Biochemist: The target is a thioredoxin family protein from Bacillota: MSFFSFGKKKNTETEQEANTPAANAGHAIASVKILGSGCASCNQLEKATKEALQERGLSVEIEHVRDFADISAYGVMSTPALVVNETVLSFGKVLKKKDVLALLETFAGTAGQ

The starting antibody Fv, numbered sequentially along each chain, is: VH: EVQLQESGPSLVKPSQTLSLTCSVTGDSITSDFWSWIRKFPGNKLEYMGYIDYFGRTYYHPSLKSRISITRDTSKNQHYLQLSSVTTEDTATYYCANLLKGYWGEGTLVTVSA VL: DIVLTQSPATLSVTPGDSVSLSCRASQSIDGVLHWYQQKSHESPRLLIKYATQSVSGIPSRFSGSGSGTDFTLSINSVETEDFGMYFCQQAYGENITFGGGTKLEIK

This is the structural model for those sequences.
């Protein structure tokens, strides 16, 4: 019997929800996306966003949207961008954790309006 | 349809503060990012800065000590102030939504003694 | 800041000619490059977004190509209404910048 080397598999393929009309009435953060080609700035924003979500105790997975046609469908012409519940909260900026926390707190407080 | 219109004085004396208004119709200024750009004689464009969804601002570093962008959400207007102007600040000033590619008509401001 | 160098500075053509305008970035901006047209006494008009994507209401004779550092705006069969200034704009980094422009003029 041959020895098998066995790594962890994560089958986490998730259908992308870009181009779906935004349902932004809720206060609960249900989706988080980073729009950008995977540049250094995009990775910095993703890291800051992950840290901010962790500090708020949220387990929402971050989706990184890299295809420019999909990015453009959000009406965004600058990268990187942060999208929460299909609402663009920031673009053209590399935010630090503190800035992302402020945006998330403001979004949660105004999401129903 | 979204329309942007710049207004303000066409002549400003050196050392004074240039003050311009951008009036927006067809969209809410709280739903997007709004920018100021200027075009110098000789067709050079310079990005000046923006104001975001939440009233946070970004300023080009070369202008940071002299520029202020503010808004009045009840009038659906945003404003540019540029202090301590010199003849080098003579330009056509535009307000714009660079995310969607909308520009105002532009207003020529001449700085002259 | 990311510097965008447009060439040529001036391009003289006859209506019906096909032309290409160049924009070169000082570092990679992936595909976050937009093209604008500005005619005399008008505000800039967005022609192409994200280097290659069409914009509603823009004639199909305008097209864009390129990625990374080298970008091209192509105009197939220039019309008299196309004469004016053309600017590229990068929005990859925090400091949005514009190219110096190419003037398209009648020969």
């Amino acid at each position: 019997m041959s020895f098998f080397s066995f790594g962890k598999k994560k089958n986490t393929e998730t259908e992308q929800e870009a181009n779906t009309p935004a349902a932004n009435a809720g206060h609960a953060i249900a989706s988080v996306k980073i729009l950008g080609s995977g540049c250094a700035s995009c990775n910095q924003l993703e890291k800051a966003t992950k840290e901010a979500l962790q500090e708020r105790g949220l387990s929402v997975e971050i989706e990184h949207v890299r295809d420019f046609a999909d990015i453009s469908a959000y009406g965004v012409m600058s990268t990187p961008a942060l999208v929460v519940n299909e609402t663009v909260l920031s673009f053209g900026k590399v935010l630090k954790k503190k800035d992302v926390l402020a945006l998330l707190e403001t979004f949660a407080g105004t999401a129903g309006q | 349809e979204v329309q942007l219109q710049e207004s303000g004085p066409s002549l400003v004396k050196p050392s004074q503060t240039l003050s311009l208004t951008c009036s927006v119709t067809g969209d809410s200024i709280t739903s997007d990012f709004w920018s100021w750009i200027r075009k110098f004689p000789g067709n050079k464009l310079e990005y000046m800065g923006y104001i975001d969804y939440f009233g946070r601002t970004y300023y080009h570093p070369s202008l940071k000590s002299r520029i202020s962008i503010t808004r009045d959400t009840s009038k659906n207007q945003h404003y540019l102030q540029l202090s301590s102007v010199t003849t080098e600040d003579t330009a056509t000033y535009y307000c714009a939504n660079l995310l969607k590619g909308y520009w105002g008509e532009g207003t020529l401001v001449t700085v002259s003694a | 800041d990311i510097v965008l160098t447009q060439s040529p500075a001036t391009l003289s053509v006859t209506p019906g000619d096909s032309v290409s305008l160049s924009c070169r970035a000082s570092q990679s901006i992936d595909g976050v490059l937009h093209w604008y047209q500005q005619k005399s006494h008008e505000s800039p008009r967005l022609l192409i977004k994200y280097a290659t994507q069409s914009v509603s209401g823009i004639p199909s004779r305008f097209s864009g190509s390129g990625s990374g550092t080298d970008f091209t705006l192509s105009i197939n069969s220039v019309e008299t209404e196309d004469f004016g200034m053309y600017f590229c704009q990068q929005a990859y980094g925090e400091n949005i910048t514009f190219g110096g422009g190419t003037k398209l003029e009648i020969k």

Structural biologist: All structures and binding effects discussed here are predicted rather than measured.

Biochemist: The first mutant has Y to L at VH 53, R to G at VH 56 and A to S at VL 91. Y53 contacts target T87 and V88, R56 salt-bridges target D99, and A91 meets target S78 and T79. What is the expected outcome?

Structural biologist: Probably unchanged binding, so the starting design remains the incumbent. VL S91 adds hydrogen bonds to target M77 and S78, perhaps offsetting the lost VH packing and salt bridge.

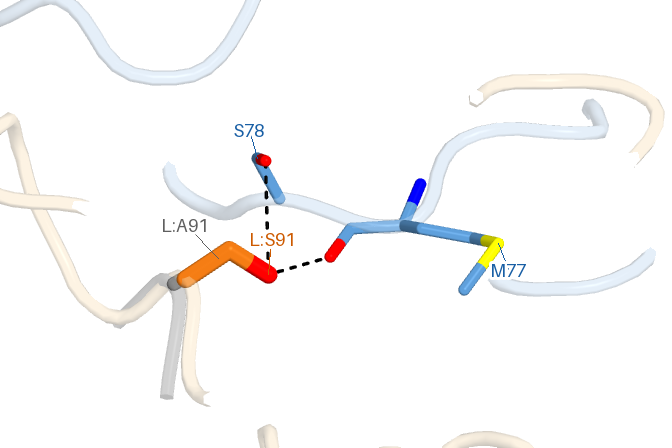
A to S at VL 91 beside target M77 and S78, with the old side chain gray, the new orange and the target blue. Here and below, any dashes link polar atoms that lie close in one sampled model; a bond that most other predictions lack is treated as absent in the text.

Biochemist: Do Y to H at VH 53, G to Q at VH 101 and Y to R at VL 50 leave affinity intact? G101 has no stable contact, while Y50 lies against target F68, I71, S72, V76 and M77.

Structural biologist: No, predicted affinity drops sharply. No reliable pose emerges, though a charge may suit that largely hydrophobic patch poorly.

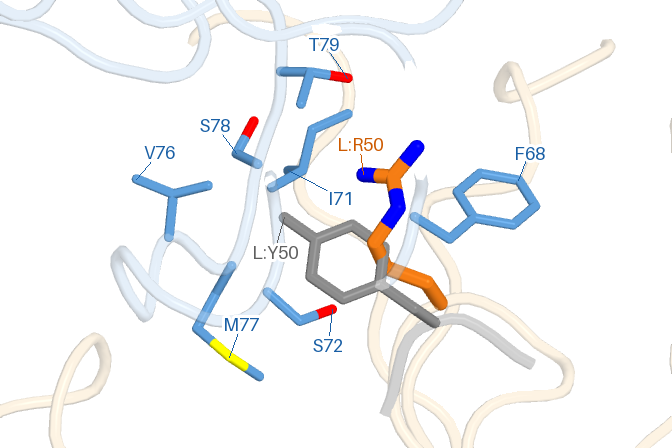
Y to R at VL 50, with target F68, I71, V76 and M77.

Biochemist: Take L to F at VH 99, Y to S at VL 50 and G to L at VL 93. L99 touches target F91, and G93 grazes target T79 and G92. Will this bind worse?

Structural biologist: Yes, worse in the prediction. VH F99 adds target G75 and V76, and VL L93 makes backbone hydrogen bonds, but VL S50 hardly reaches the target. Losing the tyrosine ring plausibly outweighs those gains.

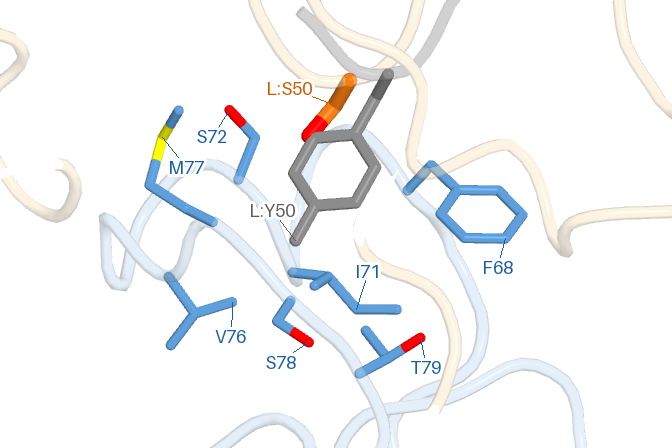
Y to S at VL 50, with target F68, I71 and S72.

Biochemist: What about K to I at VH 100, H to M at VL 34 and A to Q at VL 91? K100 has no steady partner, while H34 hydrogen-bonds to target M77's backbone.

Structural biologist: Probably greatly diminished binding, with no dependable pose to inspect. Methionine cannot donate that hydrogen bond, and glutamine may crowd target S78.

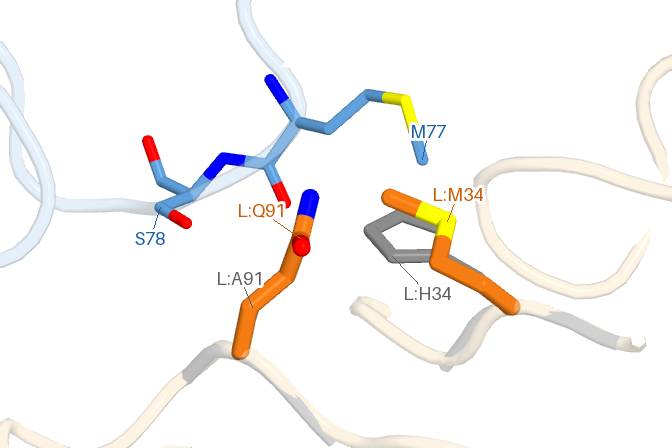
A to Q at VL 91 and H to M at VL 34, laid onto the earlier pose beside target M77 and S78.

Biochemist: Does K to Y at VH 100 alone leave affinity intact?

Structural biologist: Yes, predicted affinity is about the same, and the incumbent stays. The tyrosine reaches target F6, a loop contact that apparently adds little.

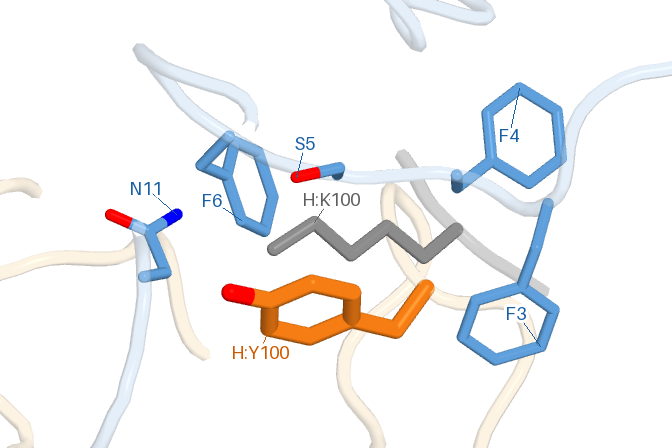
K to Y at VH 100 near target F6, with the old binder laid onto the new pose.

Biochemist: In VH, take F to L at 33, R to Q at 56 and G to Y at 101. F33 rests on target S90 and F91. Is binding worse?

Structural biologist: No, it is modelled as about equal, so none is kept. L33 retains only target F91 and Q56 lacks the salt bridge, but Y101 gains target M77, possibly compensating.

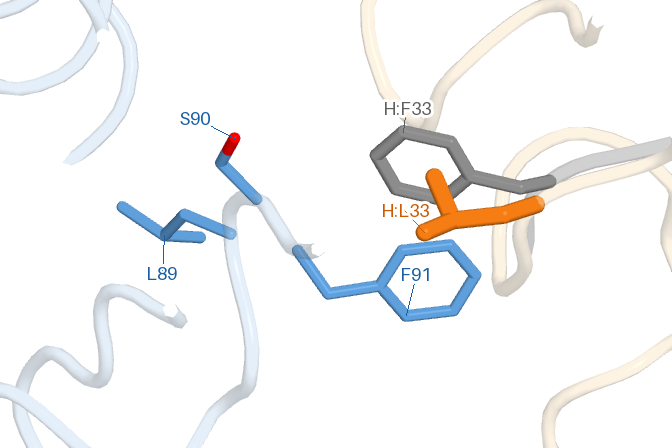
F to L at VH 33, with target L89, S90 and F91.

Biochemist: What is expected from A to G at VL 91, where alanine sits against target S78?

Structural biologist: Probably improved binding, making this the incumbent. Glycine keeps the backbone hydrogen bond with target T79 and adds one to S78. Removing the methyl group may let the loops fit more closely.

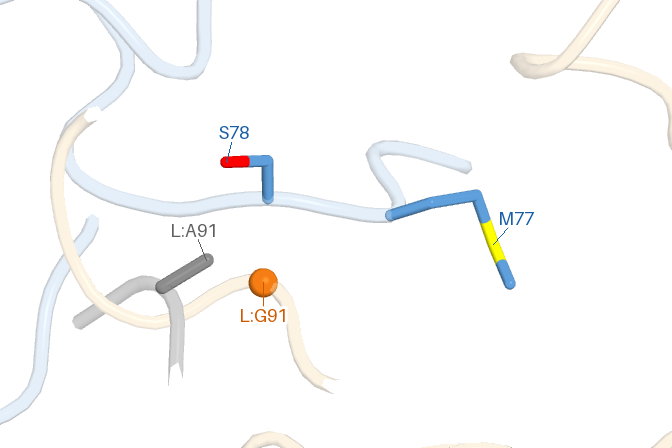
A to G at VL 91, with target M77 and S78.

Biochemist: Does affinity hold with K to Y at VH 100 plus K to T at VL 49? That framework lysine, VL K49, hydrogen-bonds to target S72.

Structural biologist: Predicted affinity actually increases, and both substitutions carry forward. The new residues only brush the target, but VL Y50 gains packing against target V76 and T79. Threonine may give its neighbour room, although it is never tried alone.

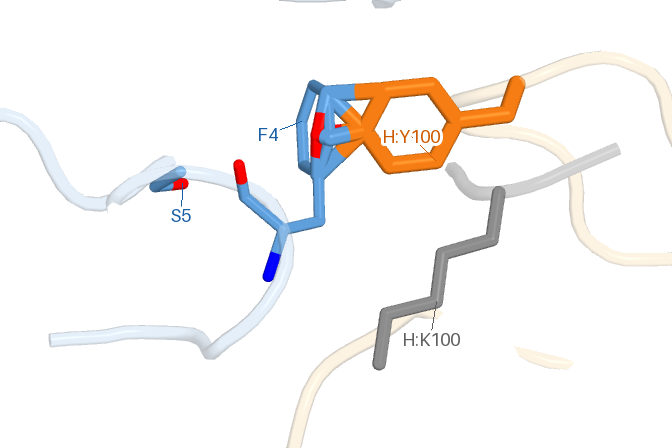
K to Y at VH 100, with target F4 and S5.

Biochemist: In VL, take G to R at 31, T to F at 49 and Y to V at 92. G31 grazes target F68, T49 grazes target S72 and M77, and Y92 covers target C39. Will this bind worse?

Structural biologist: Yes, far worse by prediction. R31 and F49 make fuller contact with the same partners, while V92 loses target C39. These contacts don't explain so large a drop.

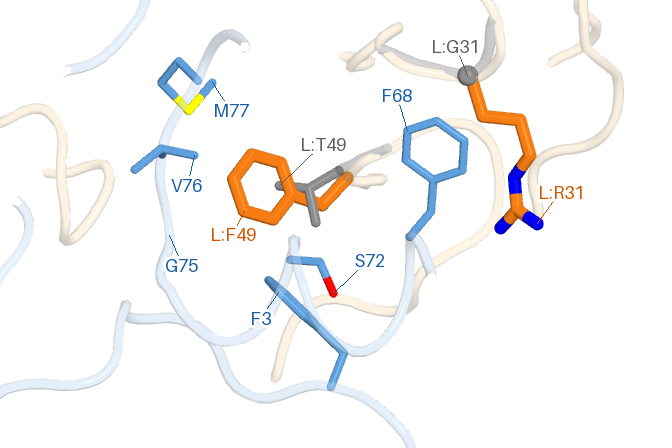
T to F at VL 49 and G to R at VL 31, with target F68, S72 and M77.

Biochemist: What should follow from L to S at VH 98, G to P at VH 101 and V to L at VL 55? Only L98 has a steady partner, target F91.

Structural biologist: Probably improved binding, and all three join the incumbent. VH S98 keeps target F91, VH P101 meets target M77, and VL L55 makes no lasting contact. VH L99 gains target V88, and VH Y100 hydrogen-bonds to target S72's backbone, suggesting a better seated CDR-H3.

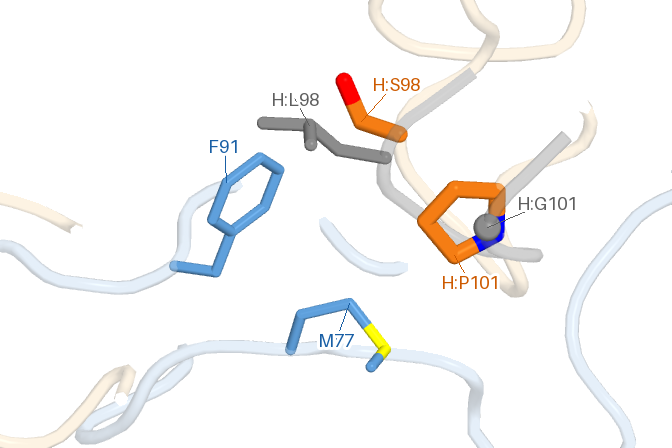
L to S at VH 98 and G to P at VH 101, with target M77 and F91.

Biochemist: Do L to F at VH 99, D to N at VL 30 and Y to N at VL 50 preserve affinity? L99 now contacts target G75, V76, V88 and F91, and D30 hydrogen-bonds to target S37.

Structural biologist: No, computed affinity drops. VH F99 keeps most partners, but VL N30 loses its hydrogen bond, and VL N50 gives up target I71, V76 and T79. The missing tyrosine is again a likely contributor.

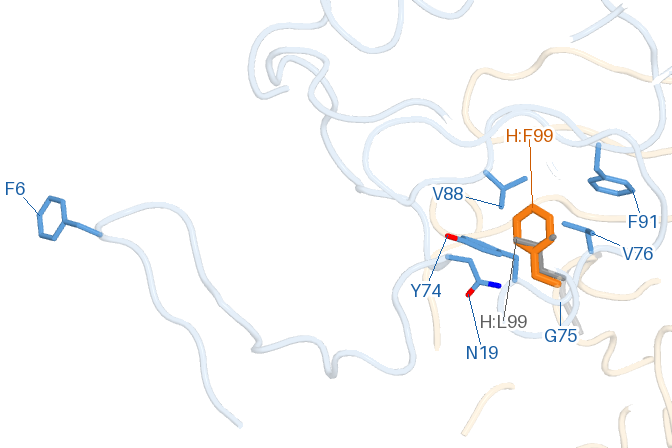
L to F at VH 99, with target V76, V88 and F91.

Biochemist: In VH, will T to I at 30 with Y to L at 53 bind worse? T30 has no regular contact, while Y53 touches target F6 and T87 through L89.

Structural biologist: No, about equally in the prediction, so the incumbent stands. I30 stays unengaged and L53 only skims the target, but the pose shifts and VH D32 salt-bridges target K8, perhaps compensating.

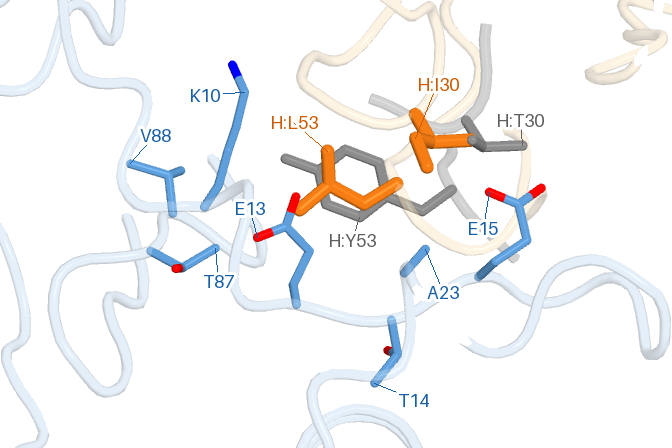
Y to L at VH 53 and T to I at VH 30, with target T87 and V88.

Biochemist: What is expected of Y to F at VH 58, L to E at VH 99 and H to F at VL 34? Y58 grazes target K93, L99 occupies its hydrophobic patch, and H34 holds target M77.

Structural biologist: Probably diminished binding. VH F58 leans on target K93, VH E99 trades its patch for target F4, and VL F34 loses the hydrogen bond. Either loss could be responsible.

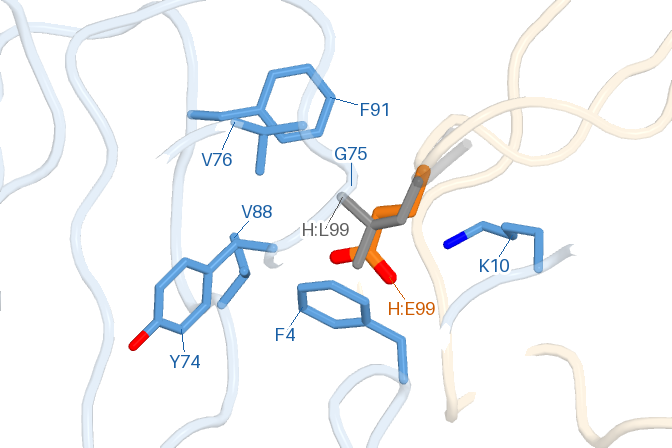
L to E at VH 99, with target F4, V76, V88 and F91.

Biochemist: Do Y to K at VH 50 and D to E at VL 30 leave affinity intact? The old residues contact target F91 and S37, respectively.

Structural biologist: Yes, predicted affinity is intact, though neither is adopted. Both keep their partners, which may explain the tie, and lysine adds a hydrogen bond to target F91's backbone.

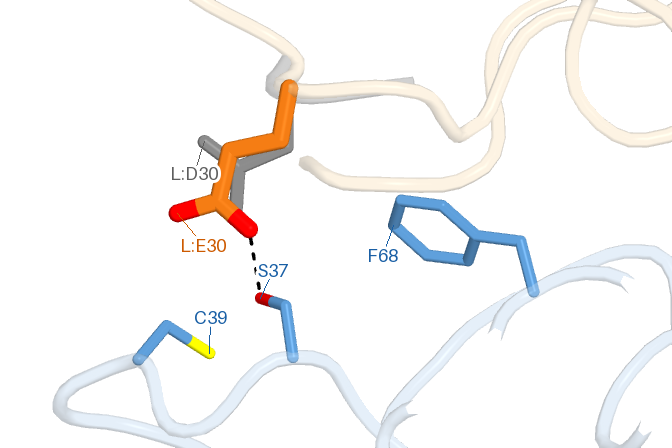
D to E at VL 30, with target S37, C39 and F68.

Biochemist: Will D to N at VH 27, which has no stable target contact, weaken binding?

Structural biologist: No, expected binding is about equal, presumably because asparagine is just as uninvolved. The incumbent stays.

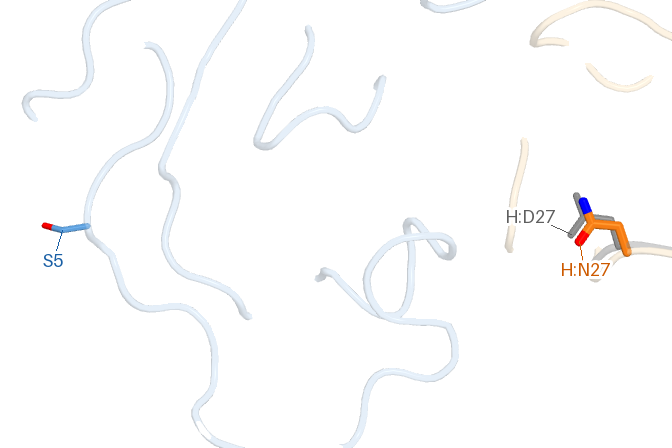
D to N at VH 27, with target S5.

Biochemist: What is the expected outcome of Y to L at VL 92, over target C39?

Structural biologist: Probably unchanged binding, so tyrosine stays. Leucine loses target C39 and just brushes T79, suggesting the cysteine contact is dispensable or offset by gains elsewhere.

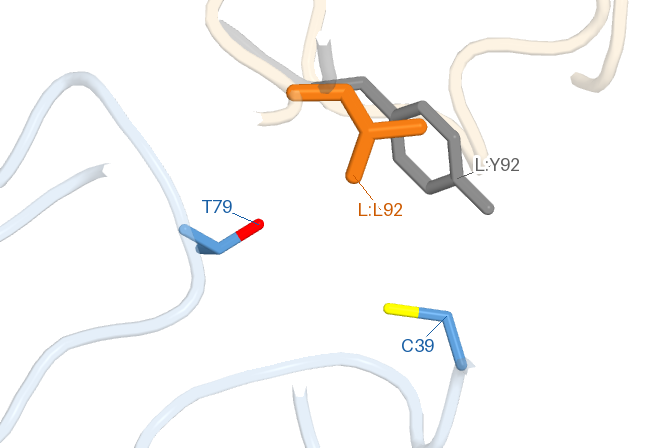
Y to L at VL 92, with target C39 and T79.

Biochemist: Which design is best overall?

Structural biologist: The incumbent, carrying VH S98, Y100 and P101 with VL T49, L55 and G91, is predicted to bind far better than the start: VH: EVQLQESGPSLVKPSQTLSLTCSVTGDSITSDFWSWIRKFPGNKLEYMGYIDYFGRTYYHPSLKSRISITRDTSKNQHYLQLSSVTTEDTATYYCANSLYPYWGEGTLVTVSA VL: DIVLTQSPATLSVTPGDSVSLSCRASQSIDGVLHWYQQKSHESPRLLITYATQSLSGIPSRFSGSGSGTDFTLSINSVETEDFGMYFCQQGYGENITFGGGTKLEIK

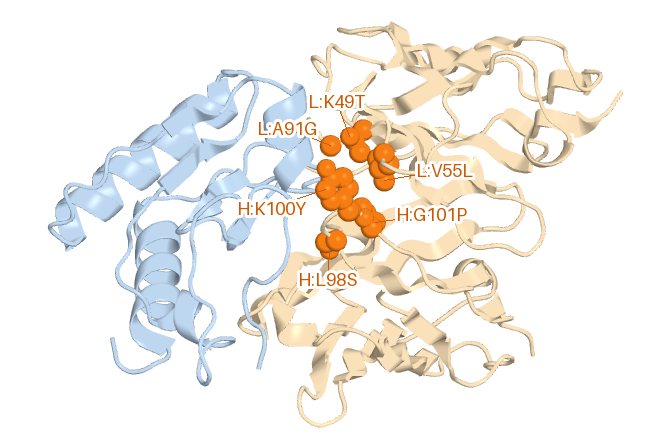
The final complex, with the target pale blue, the binder pale orange and substituted side chains as orange spheres.

Biochemist: What does this target want from a binder?

Structural biologist: The predictions favor covering two largely hydrophobic patches. Around target F68 to M77, they favor tyrosine at VL 50 and histidine at VL 34, each combining ring packing with a hydrogen bond to the target backbone. Around target V88 to F91, they favor nonpolar side chains such as VH L99 and F33, with some latitude at VH 33, 50 and 53.

Glycine at VL 91, against target S78 and T79, is the only gain isolated by a single substitution. VL T49 and the serine, tyrosine and proline in CDR-H3 are favored as parts of combinations. The predictions argue against replacing VL Y50 or H34, adding bulk at VL 91 or putting a negative charge at VH 99, although each warning comes from mutants with several substitutions.